The target is a bacterial rhodanese domain-containing protein.

Target sequence: MEFEITVIEAFERMQKSEELQLLDLRPAQDFQKKSIPGFVNLPMSELSAELGQLGGKKTTLLLCEDGSKSHQARVLLEACGYPSLVIRGGMKDWEGIIEPALGDI

Starting minibinder: NPPTPEDRRLAEELFREAIGAAQLYLDLKADPEAPPELIERGREIVREYVELIREARQGQGEAVQERIERLRREMRELEAEQ

Every structure and every effect on binding here is a computer prediction, and none has been measured.

## Mutant 1: position 26

With arginine in place of the binder's Leu26, predicted binding weakens sharply. The leucine, on our first helix, rests against the target's Val75, Glu78 and Ala79, whereas the mutant cannot be placed reliably on the target. Even with a glutamate nearby, this spot seems to prefer a nonpolar side chain to a long, charged one. We keep the starting design.

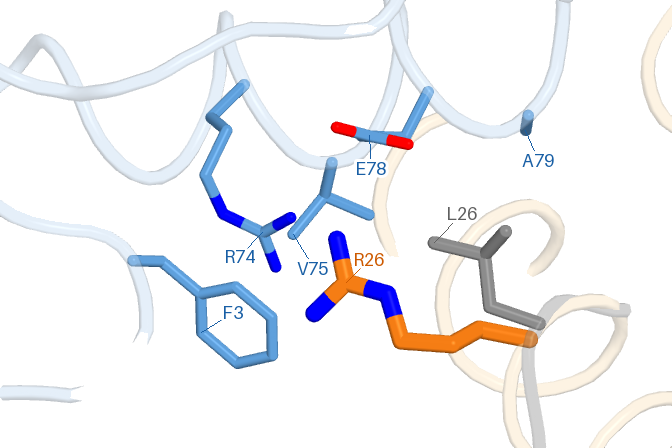
Arginine in place of Leu26, overlaid on the earlier pose, with the old side chain gray, the new one orange, and target residues including Val75, Glu78 and Ala79 blue. Only one of the repeated predictions is pictured each time, with dashes for its possible hydrogen bonds; the text counts only contacts that most of the models share.

## Mutant 2: positions 19 and 57

With phenylalanine in place of Ile19 and isoleucine in place of Arg57, the binder is predicted to underperform the best design so far. Ile19 lies against the target's Gln72, while Arg57, on our second helix, hydrogen-bonds to the backbone of the target's Ser45. Isoleucine's side chain cannot make that bond, but the mutant's pose is too uncertain to single out a cause. We keep neither substitution.

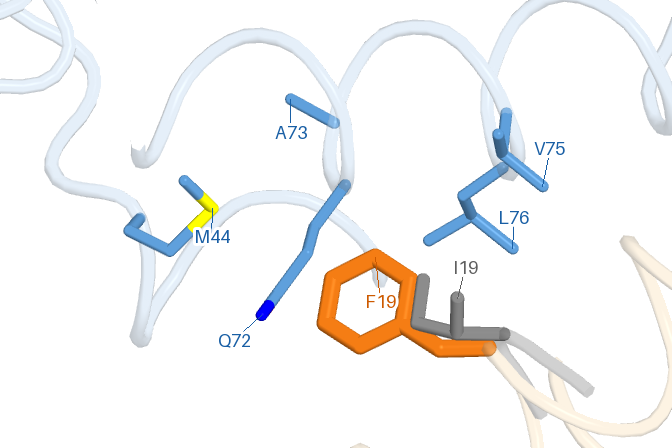
Phenylalanine in place of Ile19, near the target's Met44, Gln72 and Leu76.

## Mutant 3: positions 15 and 53

For leucine in place of both Phe15 and Ile53, the prediction is an improvement. Position 15 goes from resting on the target's Met44 and Leu76 to grazing them, and position 53 lets go of the target's Ser48. Elsewhere, our Val46 gains the target's Ala79, and our Arg57 its Glu46. Those gains may compensate, though the contacts give no clear explanation. Both leucines carry forward.

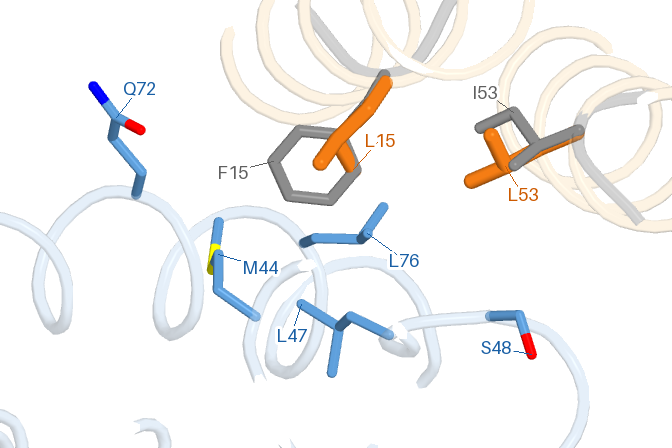
Leucine in place of Phe15 and Ile53, with the target's Met44, Ser48 and Leu76.

## Mutant 4: positions 15 and 53

With threonine in place of Leu15 and methionine in place of Leu53, modelled binding weakens. Methionine reaches the target's Ser48, but threonine only brushes its Met44 and loses the light touch on its Leu76. Threonine may be too small and polar for these greasy neighbors. We keep the leucines.

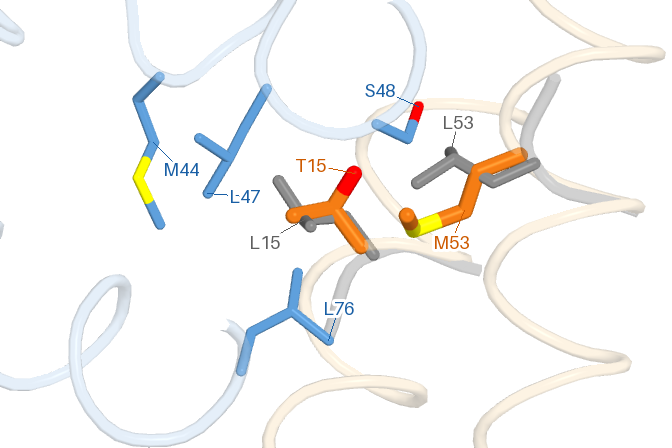
Threonine in place of Leu15 and methionine in place of Leu53, with the target's Met44, Ser48 and Leu76.

## Mutant 5: position 12

With aspartate in place of Glu12, the binder is predicted to outperform the best design so far. We have shortened a first-helix side chain and kept its charge. Neither version holds a lasting contact with the target, and our Val46 actually loses the target's Ala79, so the contacts don't explain this one. Asp12 stays.

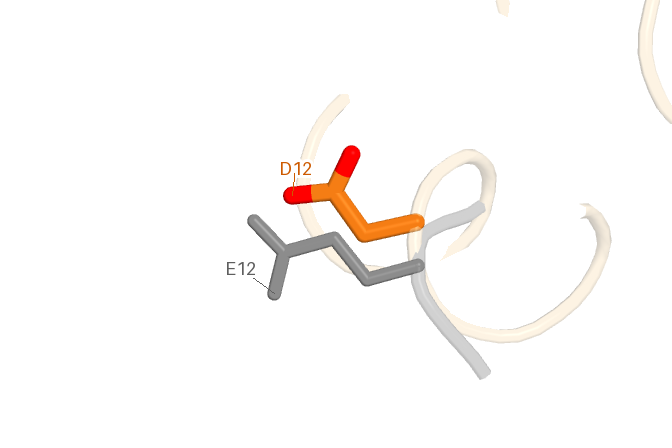
Aspartate in place of Glu12, with no target residue near enough to be drawn.

## Mutant 6: positions 15 and 29

Phenylalanine in place of Leu15, with glutamate in place of Lys29, gives a predicted improvement. Notice that the binder shifts on the target. Where Leu15 meets the target's Met44, the restored ring settles among its Leu47, Ser48, Leu51 and Leu76, a largely hydrophobic patch. Glu29 forms a salt bridge with the target's Arg74, where lysine, sharing arginine's charge, had no stable partner.

Our Ile19 also moves from the target's Gln72 to its Met44, our Gln23 hydrogen-bonds to that Gln72, and our Tyr25 trades the target's Ala79 for Val75. We can't divide the credit, and both substitutions carry forward.

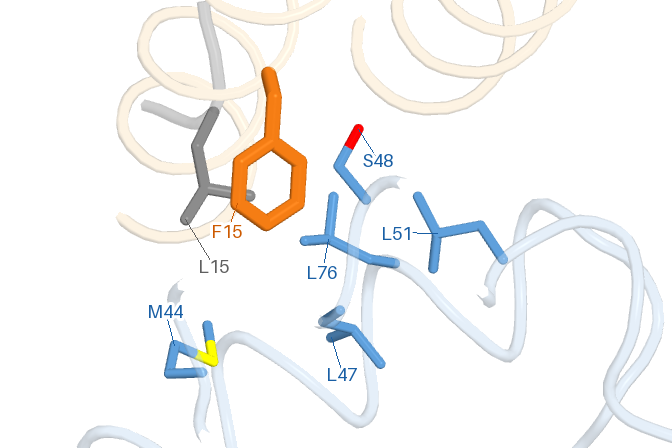
Phenylalanine in place of Leu15, among the target's Leu47, Ser48, Leu51 and Leu76.

## Mutant 7: positions 22 and 26

With leucine in place of Ala22 and serine in place of Leu26, predicted binding falls steeply. Ala22 sits against the target's Val75 and Leu76, and Leu26 now covers its His71, Gln72 and Val75. The mutant has no dependable pose. Leucine could crowd a space that fits alanine, and serine could leave nonpolar surface uncovered. We drop both.

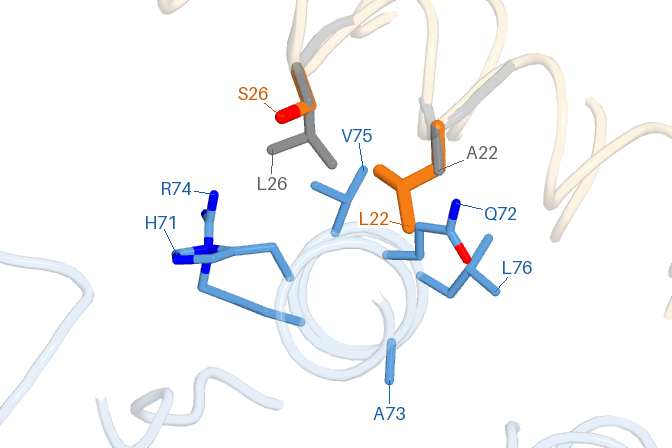
Leucine in place of Ala22 and serine in place of Leu26, overlaid on the earlier pose beside the target's His71, Gln72, Val75 and Leu76.

## Mutant 8: positions 11 and 53

With tyrosine in place of both Ala11 and Leu53, the binder is predicted to fall far short of the best design so far. Tyr11 skims the target's Ser48, where alanine had no regular contact. Tyr53 retains leucine's contact with the target's Leu51 and adds a hydrogen bond to its Ser48 backbone, while our Val50 and Arg54 reach its Cys80. These gains don't explain the result; perhaps the rings are too bulky. Neither stays.

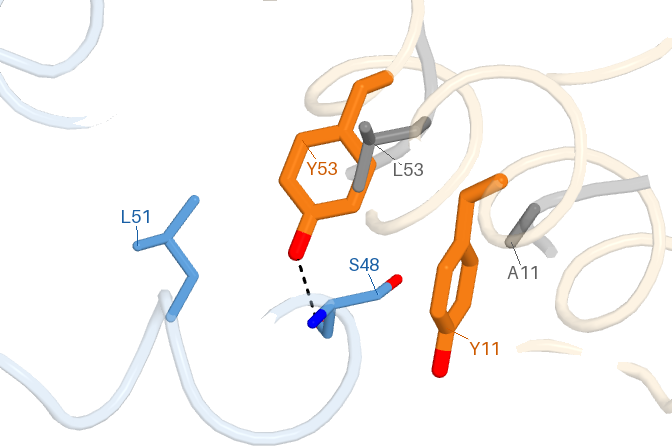
Tyrosine in place of Ala11 and Leu53, near the target's Ser48 and Leu51.

## Mutant 9: positions 25 and 26

For asparagine in place of Tyr25 and phenylalanine in place of Leu26, the prediction is a setback. Asn25 still meets the target's Val75, but Phe26 keeps only its His71, giving up Gln72 and Val75. More of our first helix leans on that Gln72, while our Phe15 loses the target's Leu47, Leu51 and Leu76. That lost hydrophobic contact is a plausible cost. We keep tyrosine and leucine.

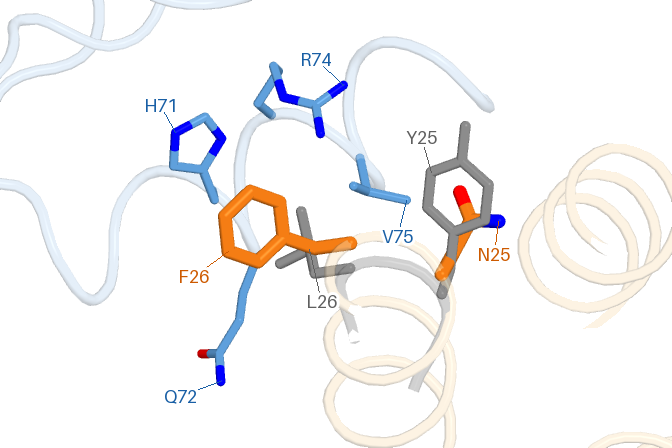
Asparagine in place of Tyr25 and phenylalanine in place of Leu26, with the target's His71, Gln72 and Val75.

## Mutant 10: positions 53 and 57

With valine in place of Leu53 and histidine in place of Arg57, computed binding improves. Valine preserves the contact with the target's Leu51. Arginine simply rests on the target's Ala49, whereas histidine also nestles against its Ser48, hydrogen-bonding to both side chain and backbone. Our Val50 gains the target's Leu76, and our Arg54 its Leu51 and Gly52, although the Glu29 salt bridge goes. The shorter pair may let the second helix sit more snugly. Both carry forward.

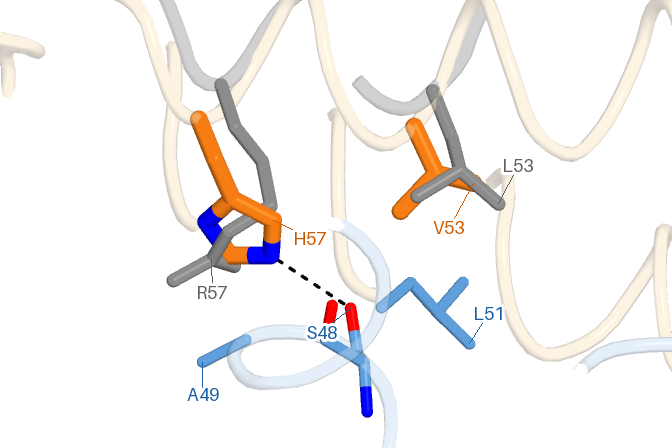
Valine in place of Leu53 and histidine in place of Arg57, with the target's Ser48, Ala49 and Leu51.

## Mutant 11: positions 12 and 18

With alanine in place of Asp12 and histidine in place of Ala18, the binder is predicted to do much worse than the best design so far. The original residues only graze the target, at Ser48 and Leu76 respectively, yet the mutant finds no convincing pose. Histidine may lack room, or the aspartate may matter more than its contacts suggest. We discard both changes.

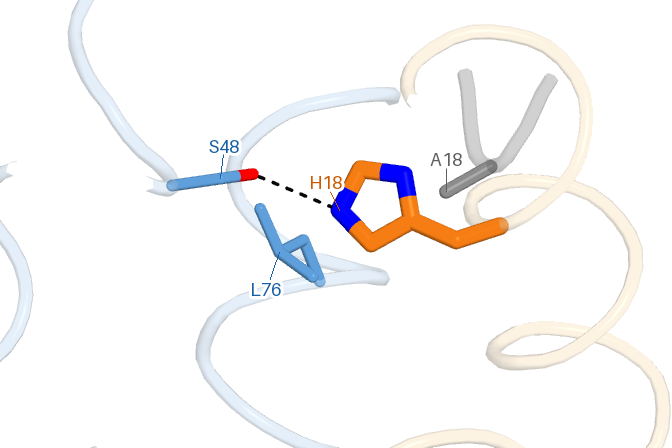
Histidine in place of Ala18, near the target's Ser48 and Leu76.

## Mutant 12: positions 19 and 29

Asparagine in place of Ile19, with leucine in place of Glu29, is a large predicted setback. Isoleucine sits against the target's Met44; asparagine makes only glancing contact with its Met44, Gln72 and Leu76. Leu29 loses glutamate's faint contact with the target's Arg74. A polar amide probably suits methionine poorly, though the lost charge could also count. Neither is kept.

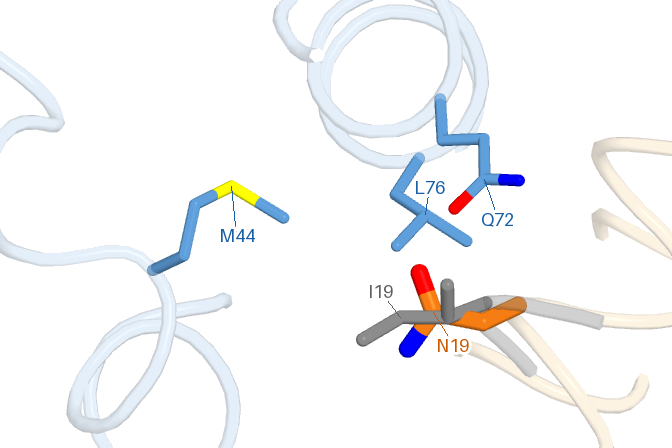
Asparagine in place of Ile19, with the target's Met44, Gln72 and Leu76.

## Mutant 13: positions 23 and 47

With methionine in place of both Gln23 and Arg47, modelled binding weakens greatly. Met23 still touches the target's Gln72 but cannot reproduce glutamine's hydrogen bond. Position 47 just brushes the target's Ala79 either way, and our Arg54 loses the target's Leu51 and Gly52. The missing bond is a reasonable suspect, though we haven't isolated it. We drop both methionines.

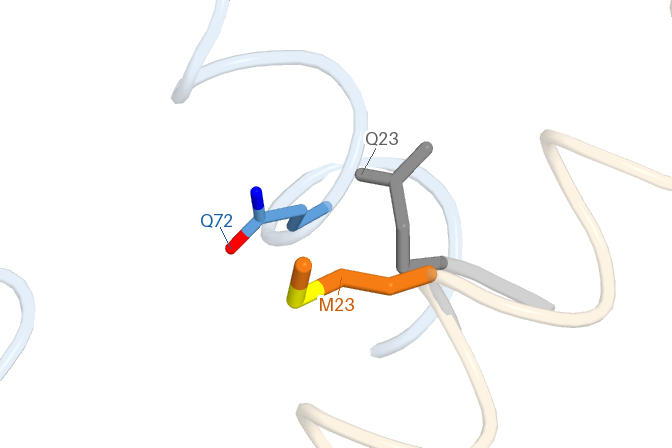
Methionine in place of Gln23, beside the target's Gln72.

## Mutant 14: positions 15 and 18

With threonine in place of Phe15 and leucine in place of Ala18, the binder is predicted to trail the best design so far by a wide margin. Threonine leaves the target's leucine patch and merely skims its Ser45 and Ser48. Leu18 presses on the target's Leu76, which alanine only grazed, but our Ala22 and Val50 lose that residue. The Glu29 salt bridge returns, apparently too little to offset the disturbed hydrophobic contacts. Neither substitution stays.

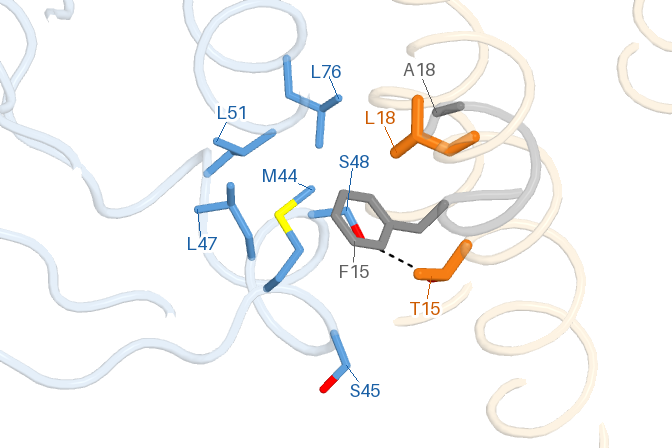
Threonine in place of Phe15 and leucine in place of Ala18, with the target's Leu47, Ser48, Leu51 and Leu76.

## Mutant 15: position 26

For isoleucine in place of Leu26, the prediction is an essentially neutral change. Both cover the target's His71, Gln72 and Val75, and our Ile19 picks up that Gln72 too. This site seems to accept either branching pattern in a hydrophobic side chain of this size. We stay with leucine.

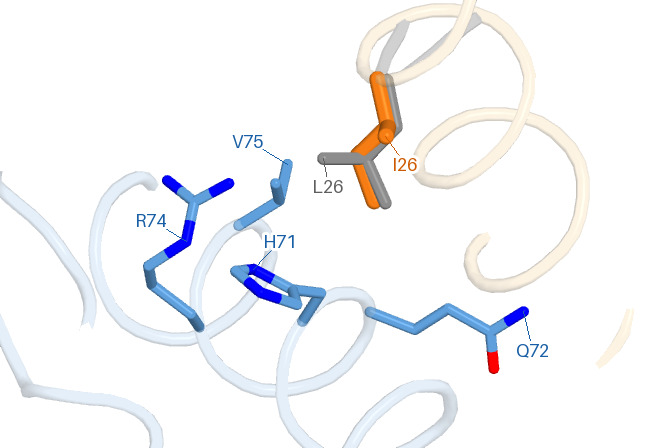
Isoleucine in place of Leu26, against the target's His71, Gln72 and Val75.

## Mutant 16: positions 12 and 15

With asparagine in place of Asp12 and leucine in place of Phe15, predicted binding weakens. Asn12 turns a light touch on the target's Ser48 into a hydrogen bond, but our His57 loses its hold on that serine. Leu15 keeps the target's Leu47 and Ser48 and adds Ser45, yet misses Leu51 and Leu76. Leucine did well in an earlier pairing, but this pose seems to favor the ring's reach. We keep neither change.

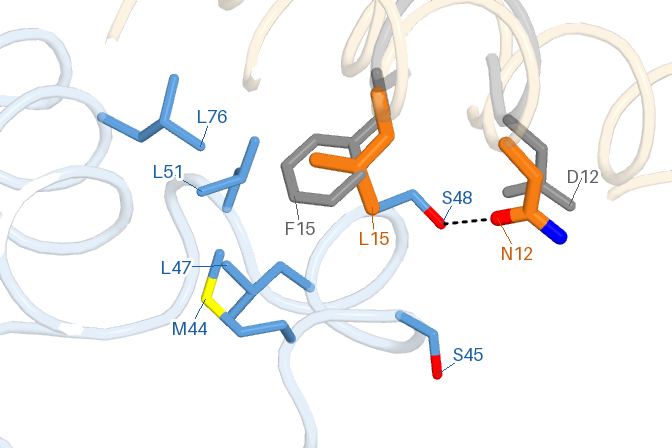
Asparagine in place of Asp12 and leucine in place of Phe15, with the target's Ser45, Leu47, Ser48, Leu51 and Leu76.

## Mutant 17: positions 15 and 57

With methionine in place of Phe15 and arginine in place of His57, the binder is predicted to underperform the best design so far substantially. Methionine keeps the ring's contacts except the target's Leu76. Arginine retains the target's Ala49 but forfeits the bonds to its Ser48, which our Asp12 now hydrogen-bonds instead. Our Val53 and Arg54 also leave the target's Leu51, suggesting that this end of the second helix loosens. We drop both substitutions.

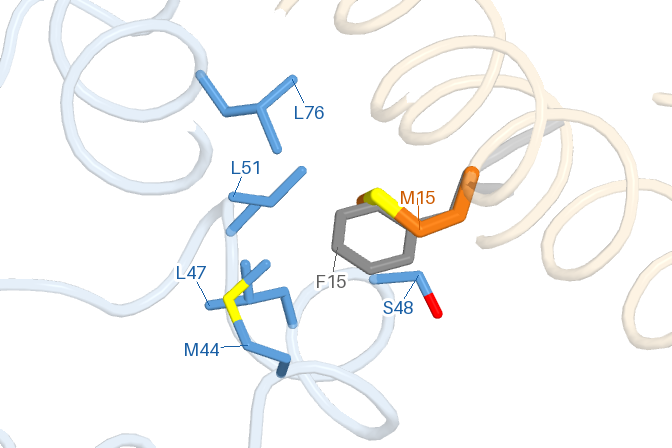
Methionine in place of Phe15, with the target's Leu47, Ser48, Leu51 and Leu76.

## What this target wants

Our best design overall is mutant 10, with a confidently modelled interface and far better predicted binding than the start. It carries aspartate in place of Glu12, glutamate in place of Lys29, valine in place of Ile53 and histidine in place of Arg57.

Final sequence: NPPTPEDRRLADELFREAIGAAQLYLDLEADPEAPPELIERGREIVREYVELVREAHQGQGEAVQERIERLRREMRELEAEQ

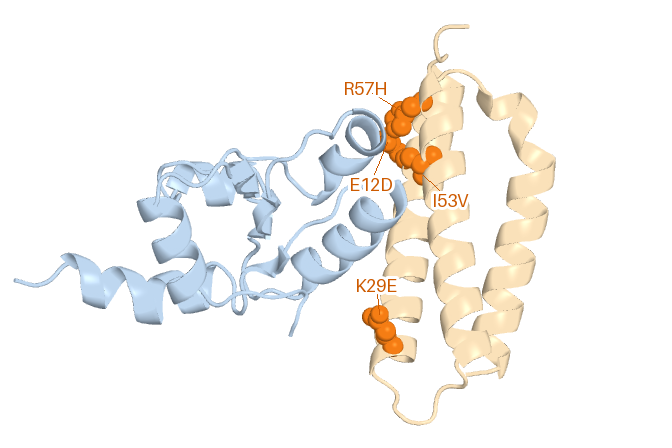
The whole final complex, with the target pale blue, the binder pale orange and the side chains that differ from the start as orange spheres.

So what do the predictions favor? First, hydrophobic coverage from the binder's first helix: phenylalanine at 15 for the target's Leu47, Leu51 and Leu76, isoleucine at 19 for its Met44, and leucine or isoleucine at 26 for its Val75, alongside our Tyr25. On the second helix, valines at 46, 50 and 53 extend that coverage, and our Arg54 lies over the target's Leu51 and Gly52.

Second, they favor well-placed polar partners: glutamine at 23 for the target's Gln72 and histidine at 57 for its Ser48. Aspartate at 12 is preferred to glutamate for reasons we can't see, and Glu29 stays without a lasting salt bridge.

They disfavor arginine at 26 and, less certainly because these substitutions came in pairs, small polar residues at 15, 19 or 26, bulk in place of the alanines at 11, 18 and 22, and tyrosine at 53. And they give no reason to chase a new hydrogen bond or salt bridge at the expense of the hydrophobic contacts.